User: A binder for this site has to satisfy two kinds of chemistry at once. The target offers strands whose backbone needs hydrogen-bonding partners, lined with positive lysine and arginine side chains, and beside them lie exposed greasy and aromatic patches. The target is a LytTR family transcriptional regulator from a Saprospiraceae bacterium, and the binder is a 63-residue miniprotein.
Target sequence: MHKDRIALSNGNGFMFRPIQELMYCVADGSYTRLYFYPDFKYLVTKSLGQLEALLSDSGFLRIHKSHLINMVYVEEVKNQSVHLVIMKNGEELNYSRNKKYEILDYFNKPSDGQAEDRLWAK
Starting binder sequence: MEFKIIVAGKEITVYLTENDKGEYEYSAEVGNTIIIPDAPNKKKIKKYFKYFKKMIKEVIKEQ

Modelled complex:
């Protein structure tokens, strides 16, 4: 089943937000803060791990214990002296060392495969 | 875990998980929509589920 929106409570009612607008999720204690393009934030009582499971088909990657990000919103990956993902809204998010290659693989998916490994190793 | 409920004549899958603090987390999937309600209120659990089913009904009506 392809999922394309989230229904969220907002007090006396609820609202719908497209999943494609969800840029990233940040753990905040037992809650998770959702960041929607361009500037809408929303706090949910769902844990980051459960959001990761619910969004597993939607292009999200768990890059840190506290960060679940939509990979289409990544602007830049810094992987030399610091380990940061720069999101299209300017936010800088740390990624865990053990996620480095998974993140880089997303951006290094070659159209032909073989030449990419040699070029990257330089 | 998951379980089934009937809402507006449709069988709906509900997901129930427990976080590290022993708190319950509910969600549901209806068609193309992920439904994330508020956290359960243990003192008013019947009212909580009445509202959760209302969210599900509204999503069903839009499908």
């Amino acid at each position: 089943m392809h999922k394309d929106r989230i229904a969220l409570s907002n007090g006396n009612g609820f609202m719908f937000r497209p999943i494609q607008e969800l840029m990233y999720c940040v753990a905040d204690g037992s809650y998770t803060r959702l960041y929607f393009y361009p500037d809408f934030k929303y706090l949910v009582t769902k844990s980051l791990g459960q959001l990761e499971a619910l969004l597993s088909d939607s292009g999200f990657l768990r890059i840190h214990k506290s960060h679940l990000i939509n990979m289409v919103y990544v602007e830049e990956v810094k992987n030399q002296s610091v380990h940061l993902v720069i999101m299209k809204n300017g936010e800088e998010l740390n990624y865990s060392r053990n996620k480095k290659y998974e993140i880089l693989d997303y951006f290094n998916k070659p159209s032909d495969g073989q030449a990419e490994d040699r070029l990257w190793a330089k | 875990m998951e379980f089934k409920i009937i809402v507006a004549g449709k069988e709906i899958t509900v997901y129930l998980t427990e976080n590290d603090k022993g708190e319950y987390e509910y969600s549901a999937e209806v068609g193309n929509t992920i439904i994330i309600p508020d956290a359960p209120n243990k003192k008013k659990i019947k009212k909580y589920f009445k509202y959760f089913k209302k969210m599900i009904k509204e999503v069903i009506k839009e499908q």
What does the starting interface look like, and what does D38Q do to it?

Advisor: Structures and binding effects here are all computed, not measured. In the starting model, the binder's strand 4 pairs with target residues R5 to S9, its strand 3 lies near K46, and its helix 1 covers F14 and F16. D38 is on strand 4, where its backbone hydrogen-bonds to the target's S9.

D38Q leaves computed binding about level, so the working design keeps D38. Q38 holds the S9 bond, and its side chain adds hydrogen bonds to the backbone of L43 and T45. Elsewhere, the binder's Y26 loses its backbone bond to K46, which may offset part of the gain.

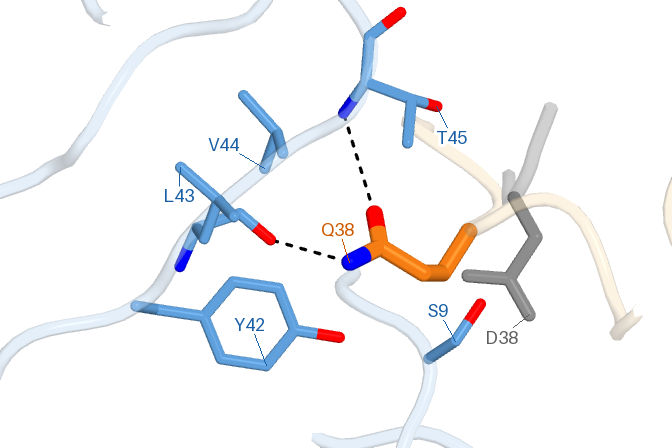
Close-up of D38Q, with the old side chain in gray, the new one in orange and target residues S9, Y42, L43, V44 and T45 in blue. In every panel, a dashed line is a polar contact in that particular model; a bond that most other predictions lack is treated as absent in the text.

User: What about D38I, at the same position?

Advisor: D38I is inferior by the score, and D38 stays. The model doesn't settle on a reliable arrangement for this candidate, so its contacts can't be compared residue by residue. One plausible reason is that isoleucine's side chain cannot hydrogen-bond, in a place where glutamine finds polar partners.

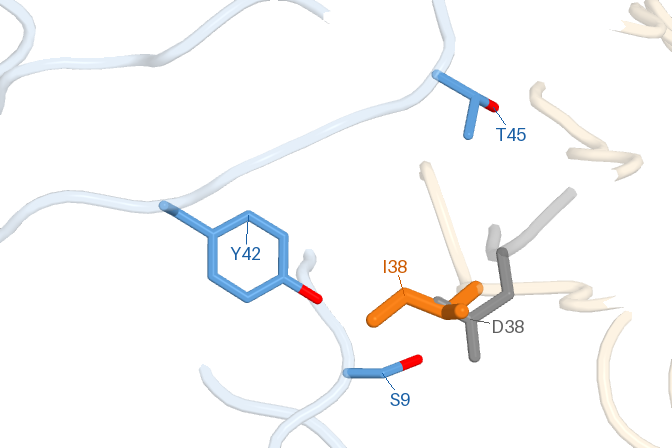
Close-up of D38I beside target residues S9, Y42 and T45.

User: Next door on strand 4 is P37, which only grazes the target's S9 and T45. What does P37L do?

Advisor: Computed binding goes up by a large margin, and the working design now carries L37. The new side chain hardly explains this, since it only grazes S9. Other binder residues shift: D20 gains a hydrogen bond to S30, and E23 bonds to Y31 and packs against it, while T17 loses its packing on Q50 and A39 its packing on T45. Proline generally fits poorly within a strand, so relief of that strain may contribute.

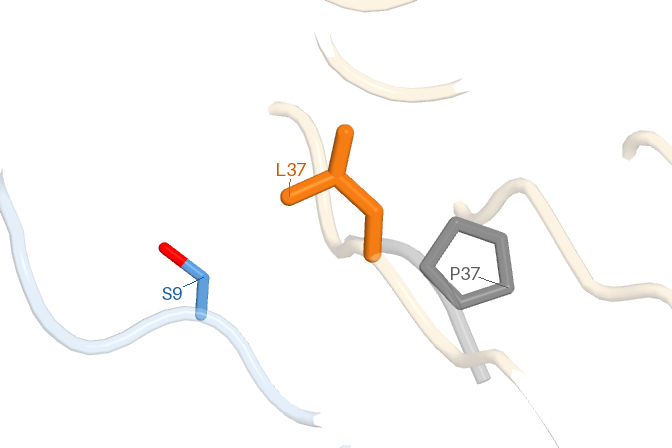
Close-up of P37L near target residue S9.

User: S27 sits on strand 3 and hydrogen-bonds to the target's K46. How does S27T fare?

Advisor: S27T is expected to enhance affinity, and T27 joins L37 in the working design. The hydrogen bond to K46 is there before and after, so the listed contacts don't account for the gain. Threonine keeps serine's hydroxyl and adds a methyl group, and that small extra bulk may help.

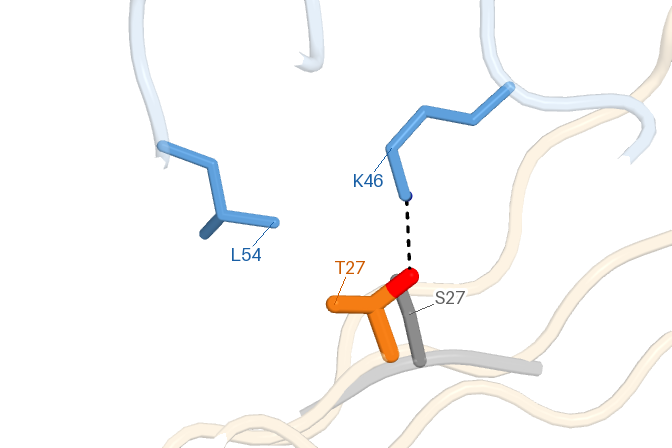
Close-up of S27T, with target residues K46 and L54.

User: On helix 1, E58 packs against the target's F14. What happens with E58Q?

Advisor: The two are nearly tied by the score, so E58 remains. Q58 packs on F14 just as E58 does. The negative charge has no listed partner on the target, which may be why removing it costs so little.

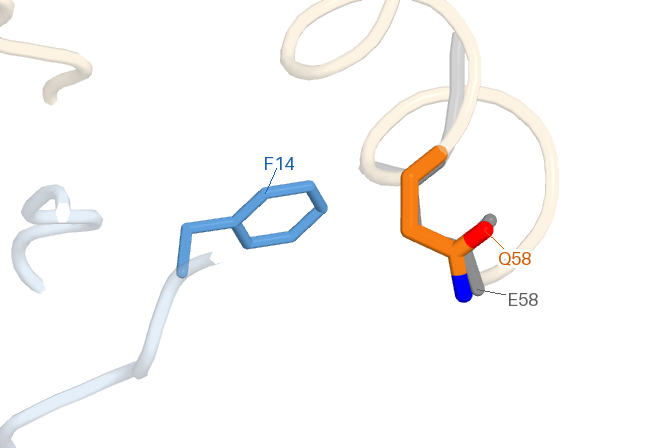
Close-up of E58Q facing target residue F14.

User: E25, on strand 3, also carries a negative charge. In the working design it forms a salt bridge with K46 and hydrogen bonds around T45 and K46. What does E25Q do?

Advisor: E25Q is inferior by the score, and the working design keeps E25. Q25 still packs on K46 and hydrogen-bonds to the side chains of T45 and K46, but the salt bridge is gone, along with the side chain's bonds to the backbone of both residues. Losing a negative charge beside a lysine is the likeliest reason.

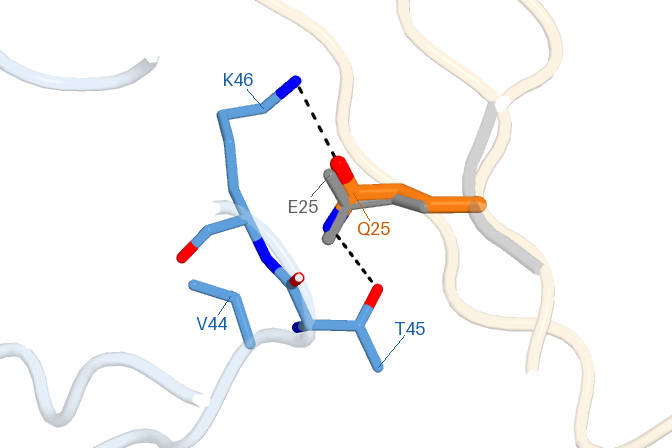
Close-up of E25Q among target residues V44, T45 and K46.

User: Back on helix 1, M55 packs on the target's A7, L8 and F14. How does M55Q compare?

Advisor: Computed binding barely moves, so M55 stays. Q55 keeps F14 but gives up A7 and L8. Meanwhile the binder's I35 and L37 begin packing on F14, as E58 lets go of F14 and E62 of F16. The neighbors may be making up for the greasy contact that is lost.

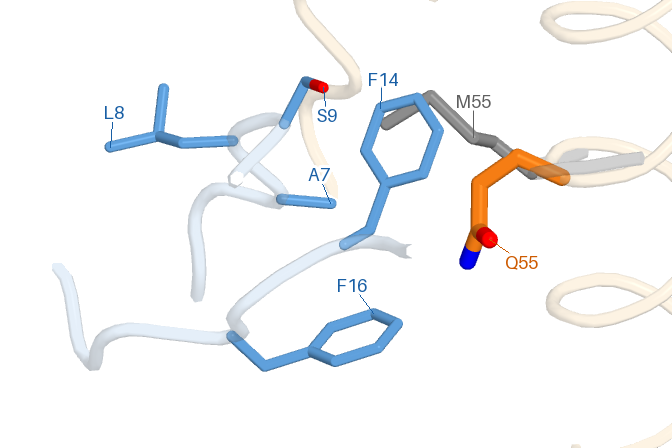
Close-up of M55Q, with target residues A7, L8, S9, F14 and F16.

User: L37 is now part of the working design. What does a larger, aromatic side chain do there, in L37Y?

Advisor: L37Y is expected to reduce affinity, so L37 is kept. That happens even though Y37 packs more fully on S9, and I36 and D38 both gain backbone bonds to S9. On the other side, D38's side chain loses its hydrogen bonds to T45, and I35 its packing on A7. The contacts point both ways; tyrosine's bulk may be what disturbs the neighbors.

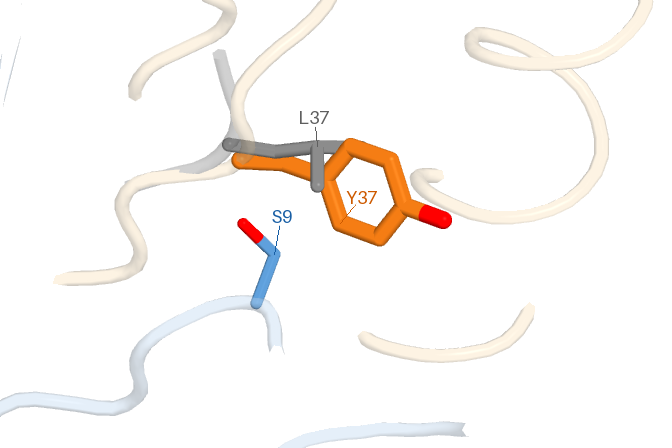
Close-up of L37Y at target residue S9.

User: Y24, on strand 3, sits at the margin and just touches the target's T45. What does Y24S do?

Advisor: It makes little difference to computed binding, and Y24 stays. S24 touches T45 as lightly as tyrosine did. The binder's N19 picks up contacts with S30 and T45, while E25 loses a hydrogen bond to T45 and D38 its packing there. A side chain with so little contact probably has little to lose.

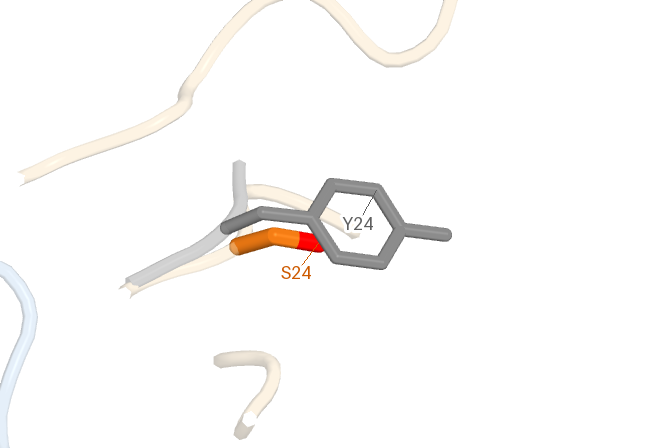
Close-up of Y24S, where no target residue is close enough to be drawn.

User: I34 lies in the middle of strand 4. Its backbone pairs with R5 and A7, and its side chain packs on K3 and L54. What about I34Q?

Advisor: Computed binding goes down sharply, and I34 stays. Q34 retains the backbone pairing and still packs on L54, but loses K3. Nearby, the binder's E29 loses both its salt bridge with K3 and its packing on L54. A polar side chain is probably a poor match for this greasy spot, and the lost salt bridge may add to the cost.

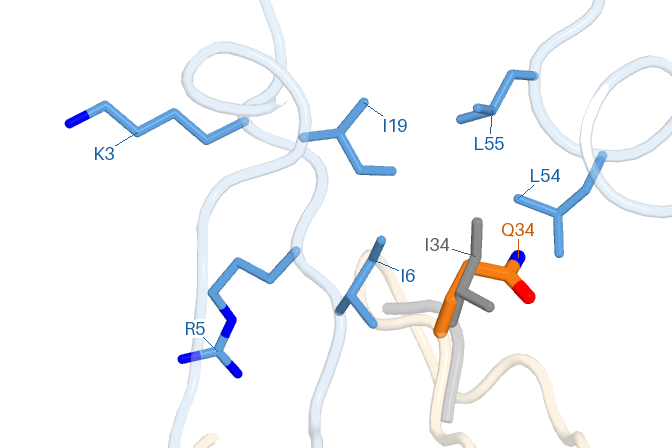
Close-up of I34Q around target residues K3, R5, I6, L54 and L55.

User: T17, on strand 2, lightly touches the target's Q50. How does T17V do?

Advisor: T17V is inferior by the score, so the working design holds on to T17. The contact with Q50 is equally slight in both models, and nothing else in the interface changes to explain the result. Valine is close to threonine in size but lacks its hydroxyl, so lost polarity is a possible cause, though a weakly supported one.

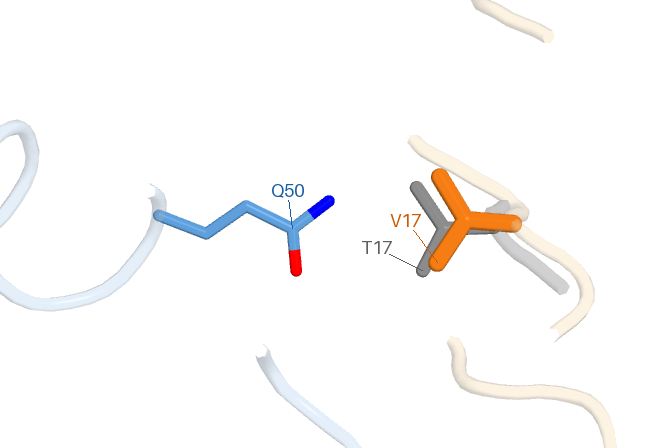
Close-up of T17V near target residue Q50.

User: And E25 again, this time with a greasy side chain, E25I?

Advisor: E25I is far inferior by the score, and E25 remains. I25 packs on T45 and K46, yet every side-chain hydrogen bond and the salt bridge with K46 disappear. Glutamine, which keeps some of those hydrogen bonds, has a smaller predicted loss. Together, the two candidates suggest that both polarity and charge count here.

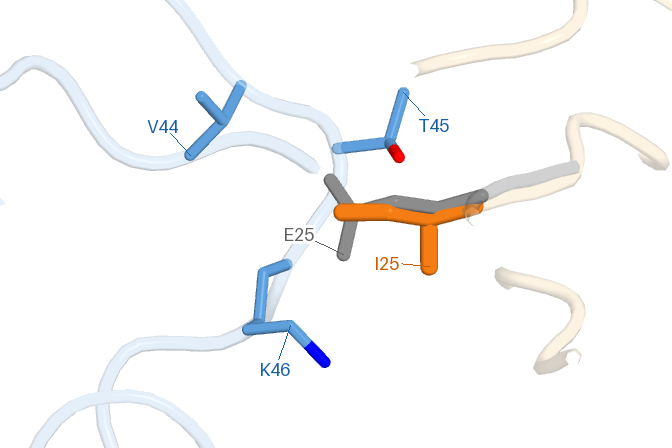
Close-up of E25I among target residues V44, T45 and K46.

User: E58 could lose its polarity too. What does E58V do?

Advisor: There is no real change in computed binding, and E58 stays. V58 packs on F14, as glutamate and glutamine do, and N19 gains packing on T45. The position seems to need only some side chain resting on the ring.

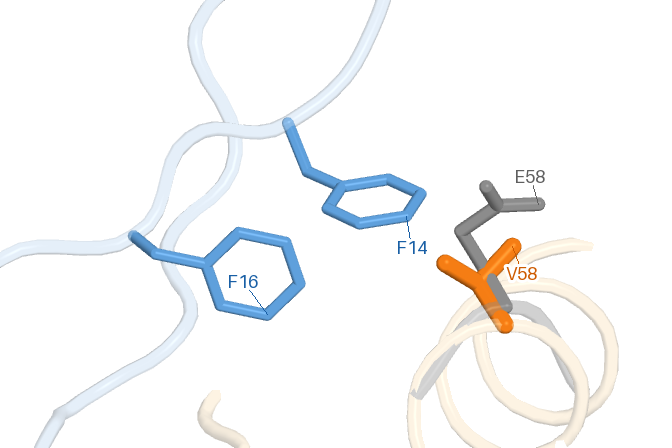
Close-up of E58V, with target residues F14 and F16.

User: D38Q was level in the starting design. The working design now has L37 and T27, and D38's side chain bonds to T45. What does D38Q do in this setting?

Advisor: Here D38Q is superior by the score, and Q38 enters the working design. Its side chain hydrogen-bonds to N10, to T45 and to the backbone of L43, and it packs on V44 as well as T45. Its backbone pairs with S9, as does that of I36. The cost is Y51's contact with G13 and one of E25's bonds to T45. Glutamine is longer than aspartate and can both donate and accept hydrogen bonds, which may let it serve more partners.

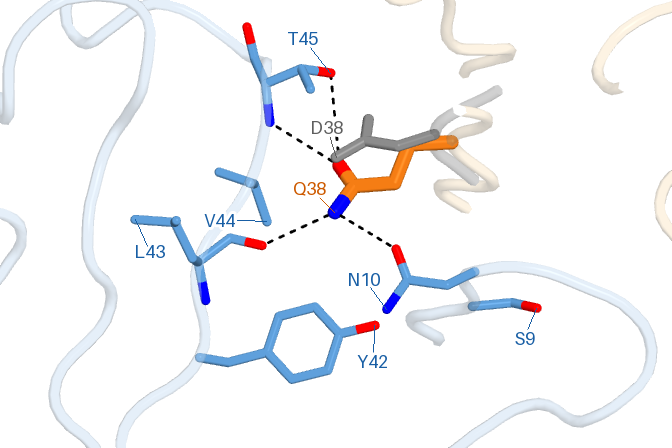
Close-up of D38Q in the updated design, with target residues S9, N10, Y42, L43, V44 and T45.

User: F52, on helix 1, only grazes the target's F14. What does F52M do?

Advisor: F52M is expected to reduce affinity greatly, so F52 stays. M52 has no steady contact with the target, and the packing of I35 on F14 and of L37 on S9 goes too. So slight a direct contact doesn't explain so large a drop. Perhaps the aromatic ring helps hold its neighbors in place.

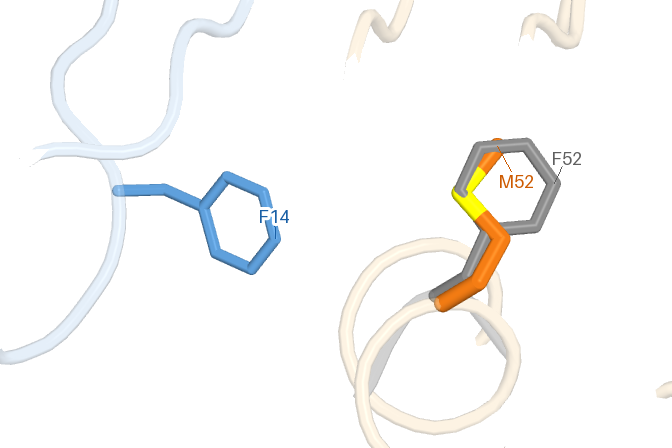
Close-up of F52M near target residue F14.

User: In the working design L37 packs on both S9 and F14. What does L37S do?

Advisor: Computed binding falls steeply, and L37 is retained. S37 only skims S9 and F14, and the neighboring Q38 loses its hydrogen bond to T45 and its packing there. Y48 gains contacts with N10, and V59 packs on F16, without making up the difference. Serine is probably too small and too polar to replace leucine beside F14.

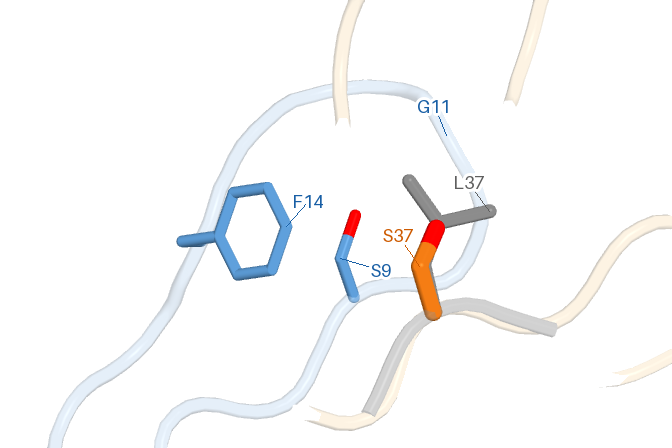
Close-up of L37S, with target residues S9, G11 and F14.

User: Which design comes out on top, then?

Advisor: The best is the working design with P37L/S27T/D38Q, which is far superior to the start by the score, with an interface modelled confidently.
Final binder sequence: MEFKIIVAGKEITVYLTENDKGEYEYTAEVGNTIIILQAPNKKKIKKYFKYFKKMIKEVIKEQ

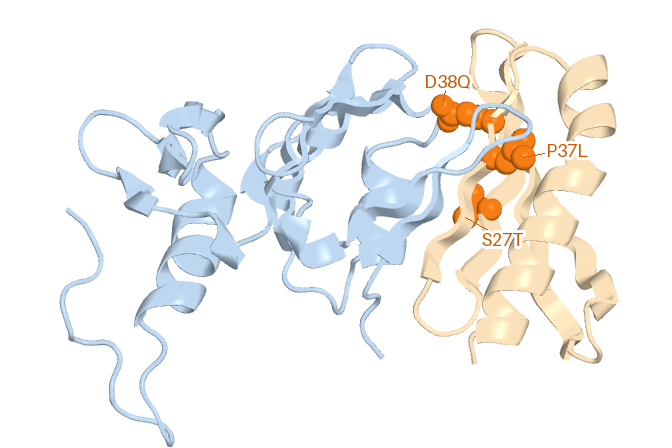
The whole modelled complex, with the target in pale blue, the binder in pale orange and the side chains that differ from the start as orange spheres.

User: What does this target want from a binder?

Advisor: The predictions favor a strand that pairs with R5 to S9 and carries the right side chains. Position 34 needs a greasy one, against K3 and L54; glutamine costs a lot there. Position 37 favors leucine over proline, tyrosine and serine, so medium-sized and greasy looks best. Position 38 wants a polar side chain that reaches L43 and T45. Glutamine's advantage over aspartate appears only once L37 and T27 are present, and isoleucine does worse than aspartate.

On strand 3, position 25 should be negative to meet K46, and threonine is preferred to serine at 27. E29 and E62 form salt bridges with K3 and R5 in the final model, so negative charge looks suitable there too, though neither is tested by mutation.

On helix 1, keep the aromatic F52, even though its contacts don't show why. Positions 55 and 58 tolerate the changes tried, as does 24 on strand 3, so they are freer for other uses. T17 is better left alone than changed to valine. Above all, avoid greasy side chains where the target offers hydrogen bonds or a lysine, and polar ones where it offers a greasy surface.